Sequence variants of a helical minibinder against CyaY

The binder covers the exposed face of a β-sheet on CyaY, a bacterial member of the frataxin family, here from Alphaproteobacteria. This surface mixes aliphatic side chains and a tryptophan with asparagines and acidic residues. The binder has 84 residues and lies across the sheet mainly through its third and fourth helices.

Target sequence: MPLDESQYHTLADELLEKLFDELDEAIGDVADIDLQDGILNIEFDAGGVYIINKNAINREIWMASPKSGASHYAYVEGAWTGTRDQADFLARLGDELKVSLS

Starting binder sequence: SKLYKKVESLIIEIGEGKDELLSLLKKIGEKPSPKIFELLIEIAEMILAEKNPETKKDQIDILISIMTGLAKKQAEIDAAEAAQ

This is the structural model for those sequences.
Amino acid sequence: MPLDESQYHTLADELLEKLFDELDEAIGDVADIDLQDGILNIEFDAGGVYIINKNAINREIWMASPKSGASHYAYVEGAWTGTRDQADFLARLGDELKVSLS
Amino acid sequence: SKLYKKVESLIIEIGEGKDELLSLLKKIGEKPSPKIFELLIEIAEMILAEKNPETKKDQIDILISIMTGLAKKQAEIDAAEAAQ
């Protein structure tokens, strides 16, 4: 089912807001976490930056990871799913950051 | 502003995608908060430090995506202000 623009923004904003809360709680003591204008920035004190942003034109969530590079995710059957590799976004991010994400 | 000019300078230093990025920066203008420009600086510095050309290209595409969204938001703000 294709998302309309309003549905996309609702789902994407819910994703990023929940991520912000969970990551601030889980790694806020070792990383600066900021969410502004649909851009989630995770900057580790030890080095390394994750950028996770809304791409409304494509109805996607995009990620730049210092570990895995760039990846794109579309909302498919209730989950943000990699458009190139079908990987689950939260599972990948949680695995890379060593945190449990929901 | 100082941060705007820093972003501009970093885009020029990146080189790849410069014309599109500078066009987007002009559309964004100087009205956004300093935090937005600090974020753009951080992303640009990440791109400059990247040694893998494929990863660097992907990061430039992400910067374009972010700046496109900011430019669109600024255009909507400007239109709303003109209508008041």

All structures here are computed, and the effect of each mutation is inferred from the predicted complex rather than measured. Each mutant is compared with the parent sequence, meaning the best design up to that point. Mutations are always in the binder.

The first mutant is I66S. In the starting design, I66 on helix 4 rests against target I39 and N53. Predicted affinity decreases, and the parent sequence is kept. The mutant cannot be placed on the target with confidence, so its contacts are unknown. Serine is probably too small and polar to cover the nonpolar surface around target I39.

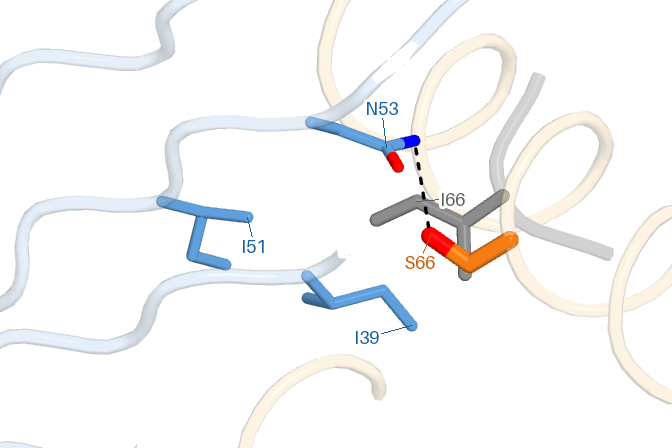
I66S is shown near target I39, I51 and N53, with the old side chain in gray, the new one in orange and target residues in blue. Here and below, any dashes link polar atoms that lie close in one sampled model; the text counts only contacts that most of the models share.

D61M/I62W changes adjacent positions on helix 4. Binder D61 only grazes target W62, while binder I62 sits against that tryptophan and target A64. The calculation strongly disfavors the pair, which is dropped. No reliable binding geometry emerges. A tryptophan may be too bulky for the space between helix and sheet, although its effect cannot be separated from that of D61M.

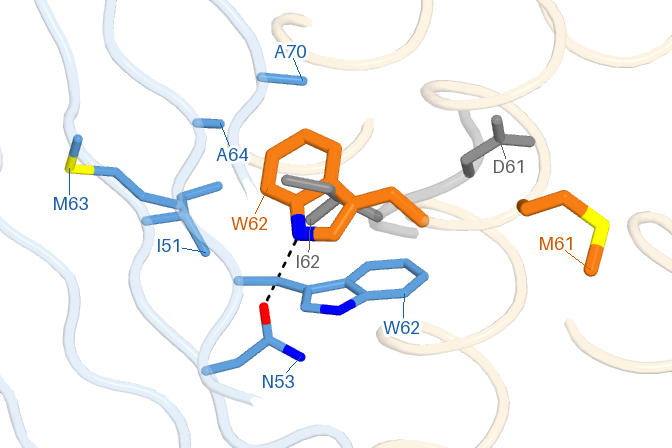
D61M/I62W is shown with target I51, N53, W62, M63, A64 and A70.

K35L replaces a helix 3 lysine that forms a salt bridge with target D34. The mutation lowers predicted affinity, so the lysine stays. The modelled complex is too uncertain to say what leucine touches, but it cannot form the salt bridge, and this acidic edge of the sheet plausibly prefers a positive partner.

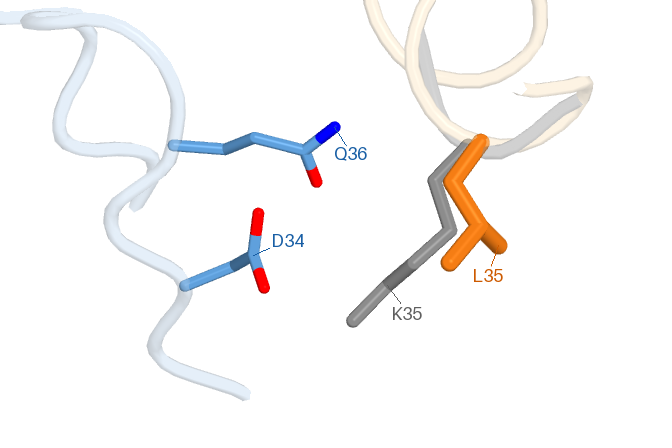
K35L is laid onto the earlier design's pose, beside target D34 and Q36.

I43L/M46R alters successive turns of helix 3. Binder I43 contacts target I51, and binder M46 lies just within reach of target V49, I51 and A64. Predicted affinity increases greatly, and this mutant becomes the parent sequence. L43 keeps the contact with I51, while R46 donates a hydrogen bond to the backbone of V49. Elsewhere, binder D58 and K72 gain salt bridges with target R84 and E5, respectively. Binder E42 no longer sits close to the like charge of target E43, and binder K73 loses its packing against target D37. Such scattered changes suggest that the whole binder settles differently, but this comparison cannot assign the gain to either mutation.

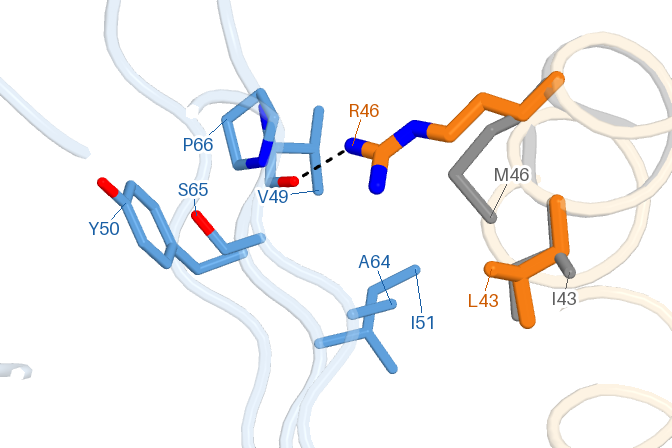
I43L/M46R is shown near target V49, I51, A64 and P66, with the old binder laid onto the new pose.

Q59L changes a helix 4 glutamine that has no consistent contact with the target. The calculation favors leucine, and it is carried forward. L59 only brushes target A64 and A70, and binder L70 loses a contact with target I39, so the contacts do little to explain the gain. Leucine may stabilize the helix or better suit the nonpolar border of the interface.

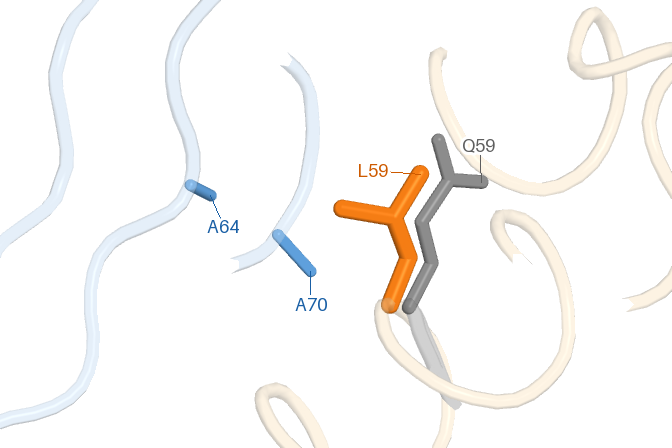
Q59L is shown beside target A64 and A70.

I66M puts methionine in place of the isoleucine that lies against target I39 and N53. Predicted affinity is essentially unchanged, and isoleucine is retained. Methionine keeps those partners and also reaches target I51, which binder L39 and L43 cease to touch. Binder L70 regains target I39, and binder K35 trades a salt bridge with target D32 for one with E43. Taken with I66S, this suggests that the position needs hydrophobic bulk but allows some freedom of shape.

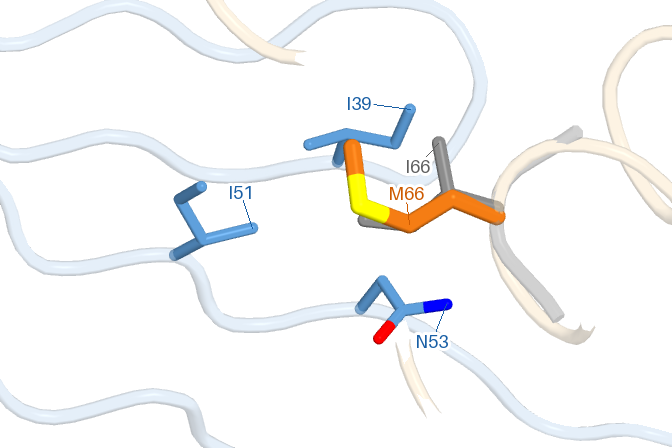
I66M is shown with target I39, I51 and N53.

E42Q removes the charge from a helix 3 glutamate that leans on target V49. The calculation has no clear preference, so the parent sequence stands. Glutamine still touches V49 and adds hydrogen bonds to target N41 and E43, while binder R46 loses its bond to the V49 backbone. These changes may offset each other, or the new bonds may be worth little more than the bonds to water they replace.

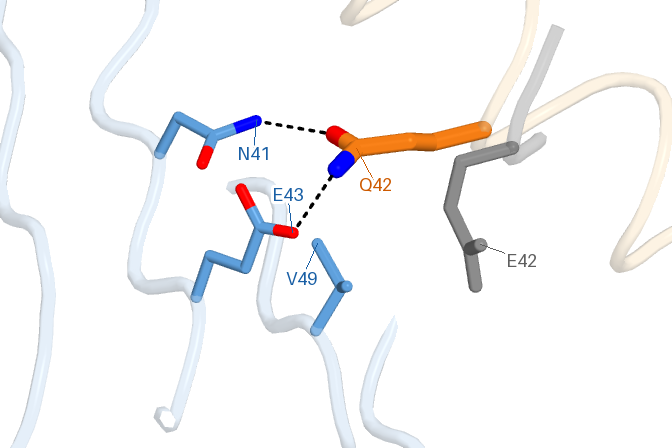
E42Q is shown with target N41, E43 and V49.

D58L replaces the helix 4 aspartate that touches target A70 and pairs with target R84. Predicted affinity falls sharply, and the mutation is discarded. Leucine contacts the same residues but cannot make the salt bridge. Farther away, binder K35 loses its pairing with target D32, binder R46 loses its bond to target V49, and binder E42 again approaches target E43. The likely cause is the lost charge pairing with R84, which may help hold the whole binder in register.

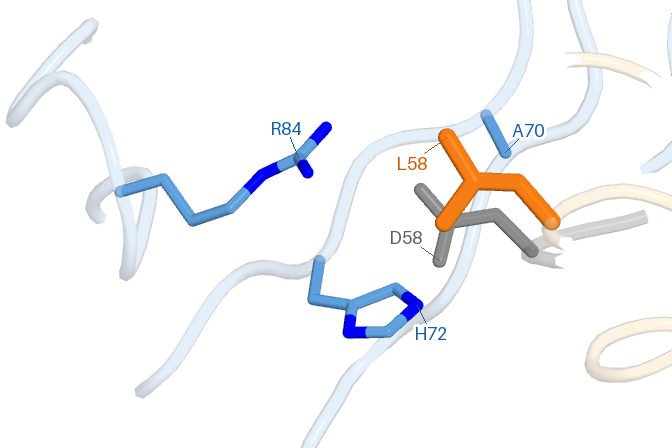
D58L is shown with target A70, H72 and R84.

I62L exchanges isoleucine for its isomer at a helix 4 position in contact with target W62, A64 and A70. The change is disfavored by the calculation and is not kept. Leucine still meets W62 and A64 but loses A70, and binder I66 loses contact with target I39. Since size and hydrophobicity hardly change, the fit here appears to depend on where the side chain branches.

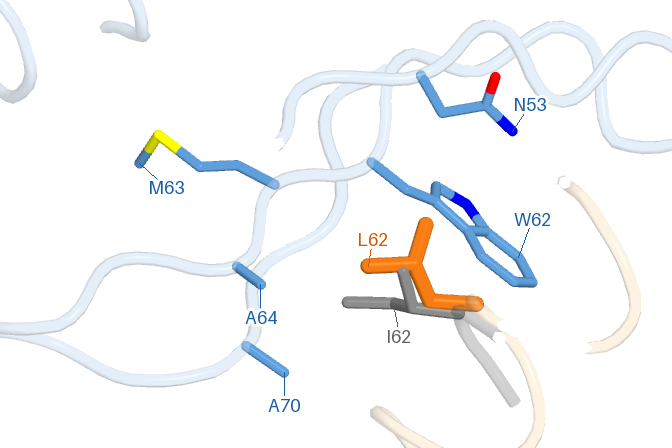
I62L is shown with target N53, W62, M63, A64 and A70.

L39T places a smaller, polar residue on helix 3, where leucine lies across target I39, N41 and I51. Predicted affinity increases, and the mutation joins the parent sequence. Threonine gives up I39, keeps I51 and forms a hydrogen bond with N41. Binder K35 now reaches target N41 and pairs with target E43, binder R46 meets target P66, and binder L43 eases away from I51. Threonine probably suits this mixed surface by offering a hydroxyl to the asparagine and a methyl group to the isoleucine.

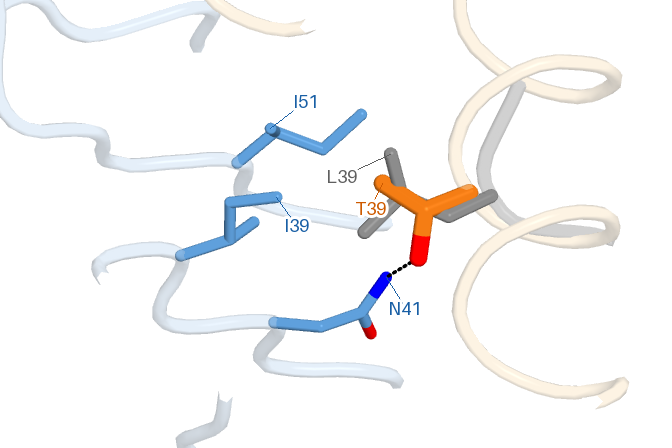
L39T is shown with target I39, N41 and I51.

K2N/R46M combines changes on helices 1 and 3. Binder K2 has no lasting target contact, whereas binder R46 hydrogen bonds to the backbone of target V49 and A64 and rests on target P66. Predicted affinity stays about level, and neither mutation is adopted. N2 remains out of steady contact, and M46 touches only A64. Binder L59 also settles against A64, and binder E42 bonds to target N41 while nearing target E43. The arginine's backbone bonds appear to be dispensable or compensated.

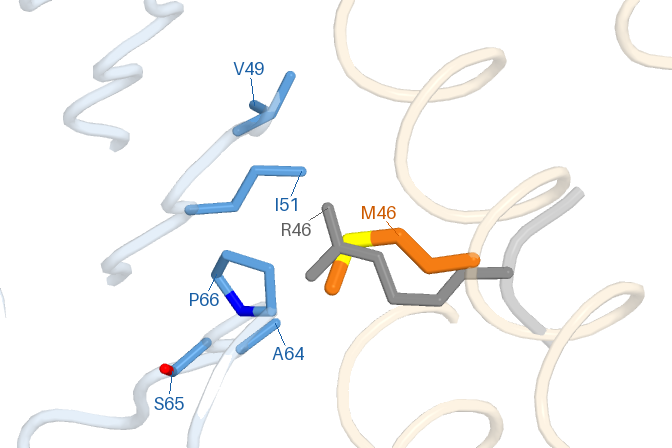
R46M is shown with target V49, I51, A64, S65 and P66.

E42I substitutes a hydrophobic side chain for the glutamate beside target V49. The calculation treats the mutant and the parent sequence much alike, and glutamate stays. Isoleucine contacts V49 without finding another partner, and binder R46 loses touch with target P66. As with E42Q, the position seems fairly indifferent to charge and polarity.

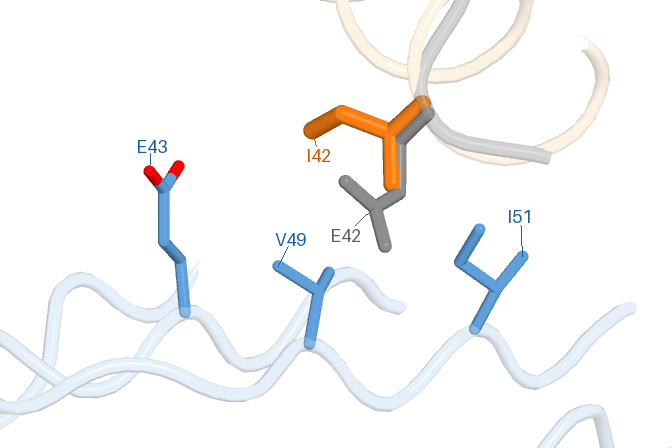
E42I is shown with target E43, V49 and I51.

L43F/I62G enlarges one side chain and removes another. Binder L43 makes only glancing contact with target I51 and A64, while binder I62 is seated on target W62, A64 and A70. There is a large decrease in predicted affinity, and the pair is set aside. The calculation finds no dependable placement for this mutant. Glycine would be expected to leave a cavity and weaken helix 4, and phenylalanine may crowd its neighbors, but their shares of the loss are unresolved.

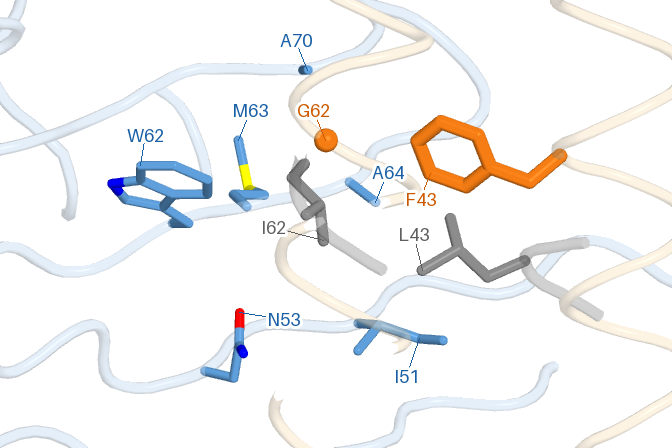
L43F/I62G is shown with target I51, N53, W62, M63, A64 and A70.

S33N/I62M changes the same isoleucine along with a binder loop serine that hydrogen bonds to target Q36. This mutant is disfavored by the calculation, leaving the parent sequence in place. N33 touches Q36 without the hydrogen bond. M62 spreads over target I51, W62, M63 and A64 but misses A70, and binder R46 loses target P66. The loss of A70 echoes I62L, although either mutation could be responsible here.

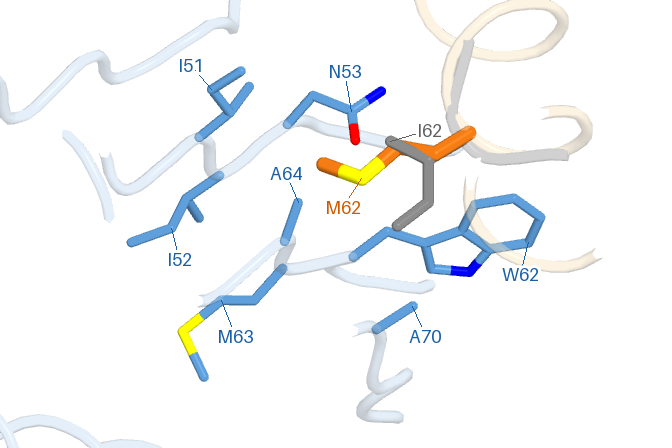
I62M is shown with target I51, W62, M63, A64 and A70.

R46M/S65N replaces the arginine bonded to the backbone of target V49 and A64, together with a helix 4 serine that hydrogen bonds to target N53 and N55 and touches target W62. Predicted affinity shows no appreciable change, and the pair is not carried forward. N65 keeps the bond to N55 and the contact with W62, and bonds to the backbone of target K54 instead of N53. M46 rests on A64, binder L43 regains target I51, and binder E42 again bonds to target N41 near E43. Asparagine seems able to stand in for serine as another compact, neutral hydrogen bonding group.

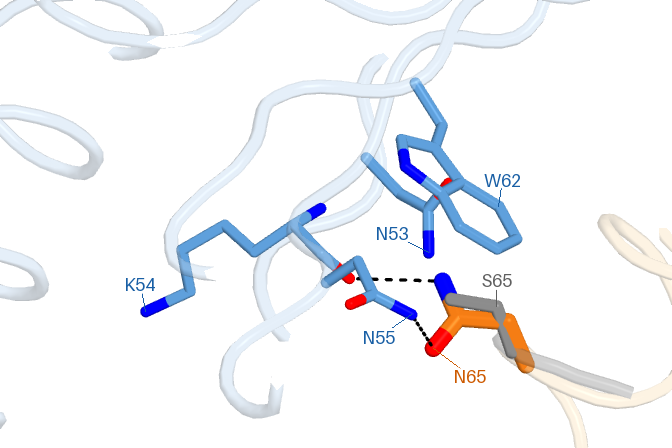
S65N is shown with target N53, K54, N55 and W62.

S65E introduces a longer, charged side chain where serine meets target N53, N55 and W62. The calculation disfavors it heavily, and serine is kept. Glutamate merely lies against N55, with the hydrogen bonds and the tryptophan contact gone. It is probably too long for the site, and its carboxylate cannot donate a hydrogen bond as serine and asparagine can.

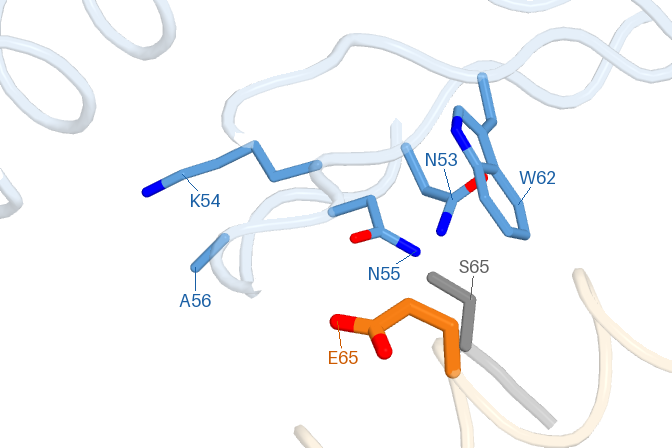
S65E is shown with target N53, K54, N55, A56 and W62.

R46M, now on its own, removes the arginine that bonds to the backbone of target V49 and A64 and touches target P66. Predicted affinity is about the same, and arginine remains. Methionine and binder L59 both contact A64, while binder E42 bonds to target N41 and sits near target E43. This hints that I43L supplied much of the gain from I43L/M46R, although Q59L and L39T have since changed the background and I43L is never tested alone.

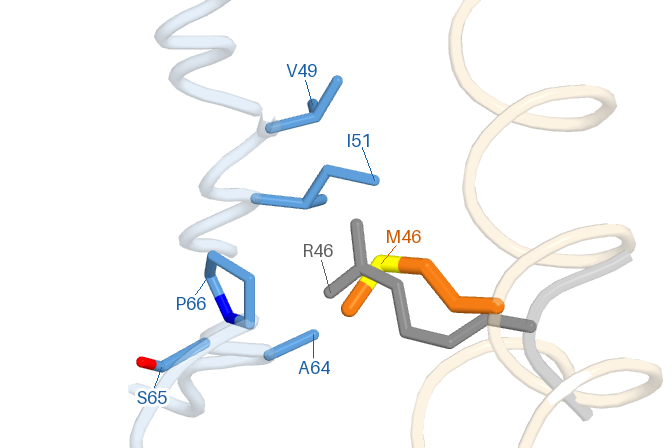
The single mutation R46M is shown with target V49, I51, A64, S65 and P66.

The best design overall carries L39T/I43L/M46R/Q59L. Its predicted affinity is far higher than that of the starting design, and its interface is modelled with confidence.

Final binder sequence: SKLYKKVESLIIEIGEGKDELLSLLKKIGEKPSPKIFETLIELAERILAEKNPETKKDLIDILISIMTGLAKKQAEIDAAEAAQ

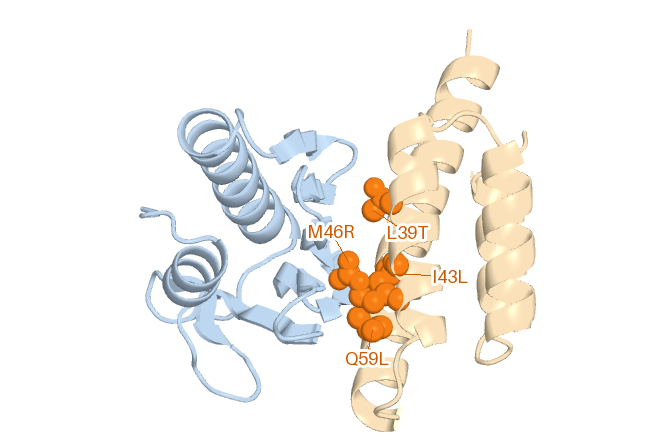
The final complex is shown with the target in pale blue, the binder in pale orange and the side chains that differ from the start as orange spheres.

On this face of CyaY, the predictions favor a closely fitted hydrophobic center supplied by binder helix 4. Isoleucine is preferred at binder position 62, over target W62, A64 and A70, and either isoleucine or methionine serves at position 66, over target I39 and N53. Between them, position 65 calls for a compact, neutral hydrogen bonding residue, serine or apparently asparagine, facing target N55. Leucine is favored over glutamine at position 59. On helix 3, the calculation prefers threonine at position 39, where target N41 adjoins I51, and probably leucine at position 43. Binder positions 42 and 46 tolerate the alternatives tried.

Around that center, the predictions favor complementary charges, with binder K35 facing the acidic patch of target D32, D34 and E43, and binder D58 facing target R84. They argue against replacing either charge with leucine, shrinking position 66 to a small polar residue, placing glutamate at position 65, or changing the size or branching of the side chain at position 62.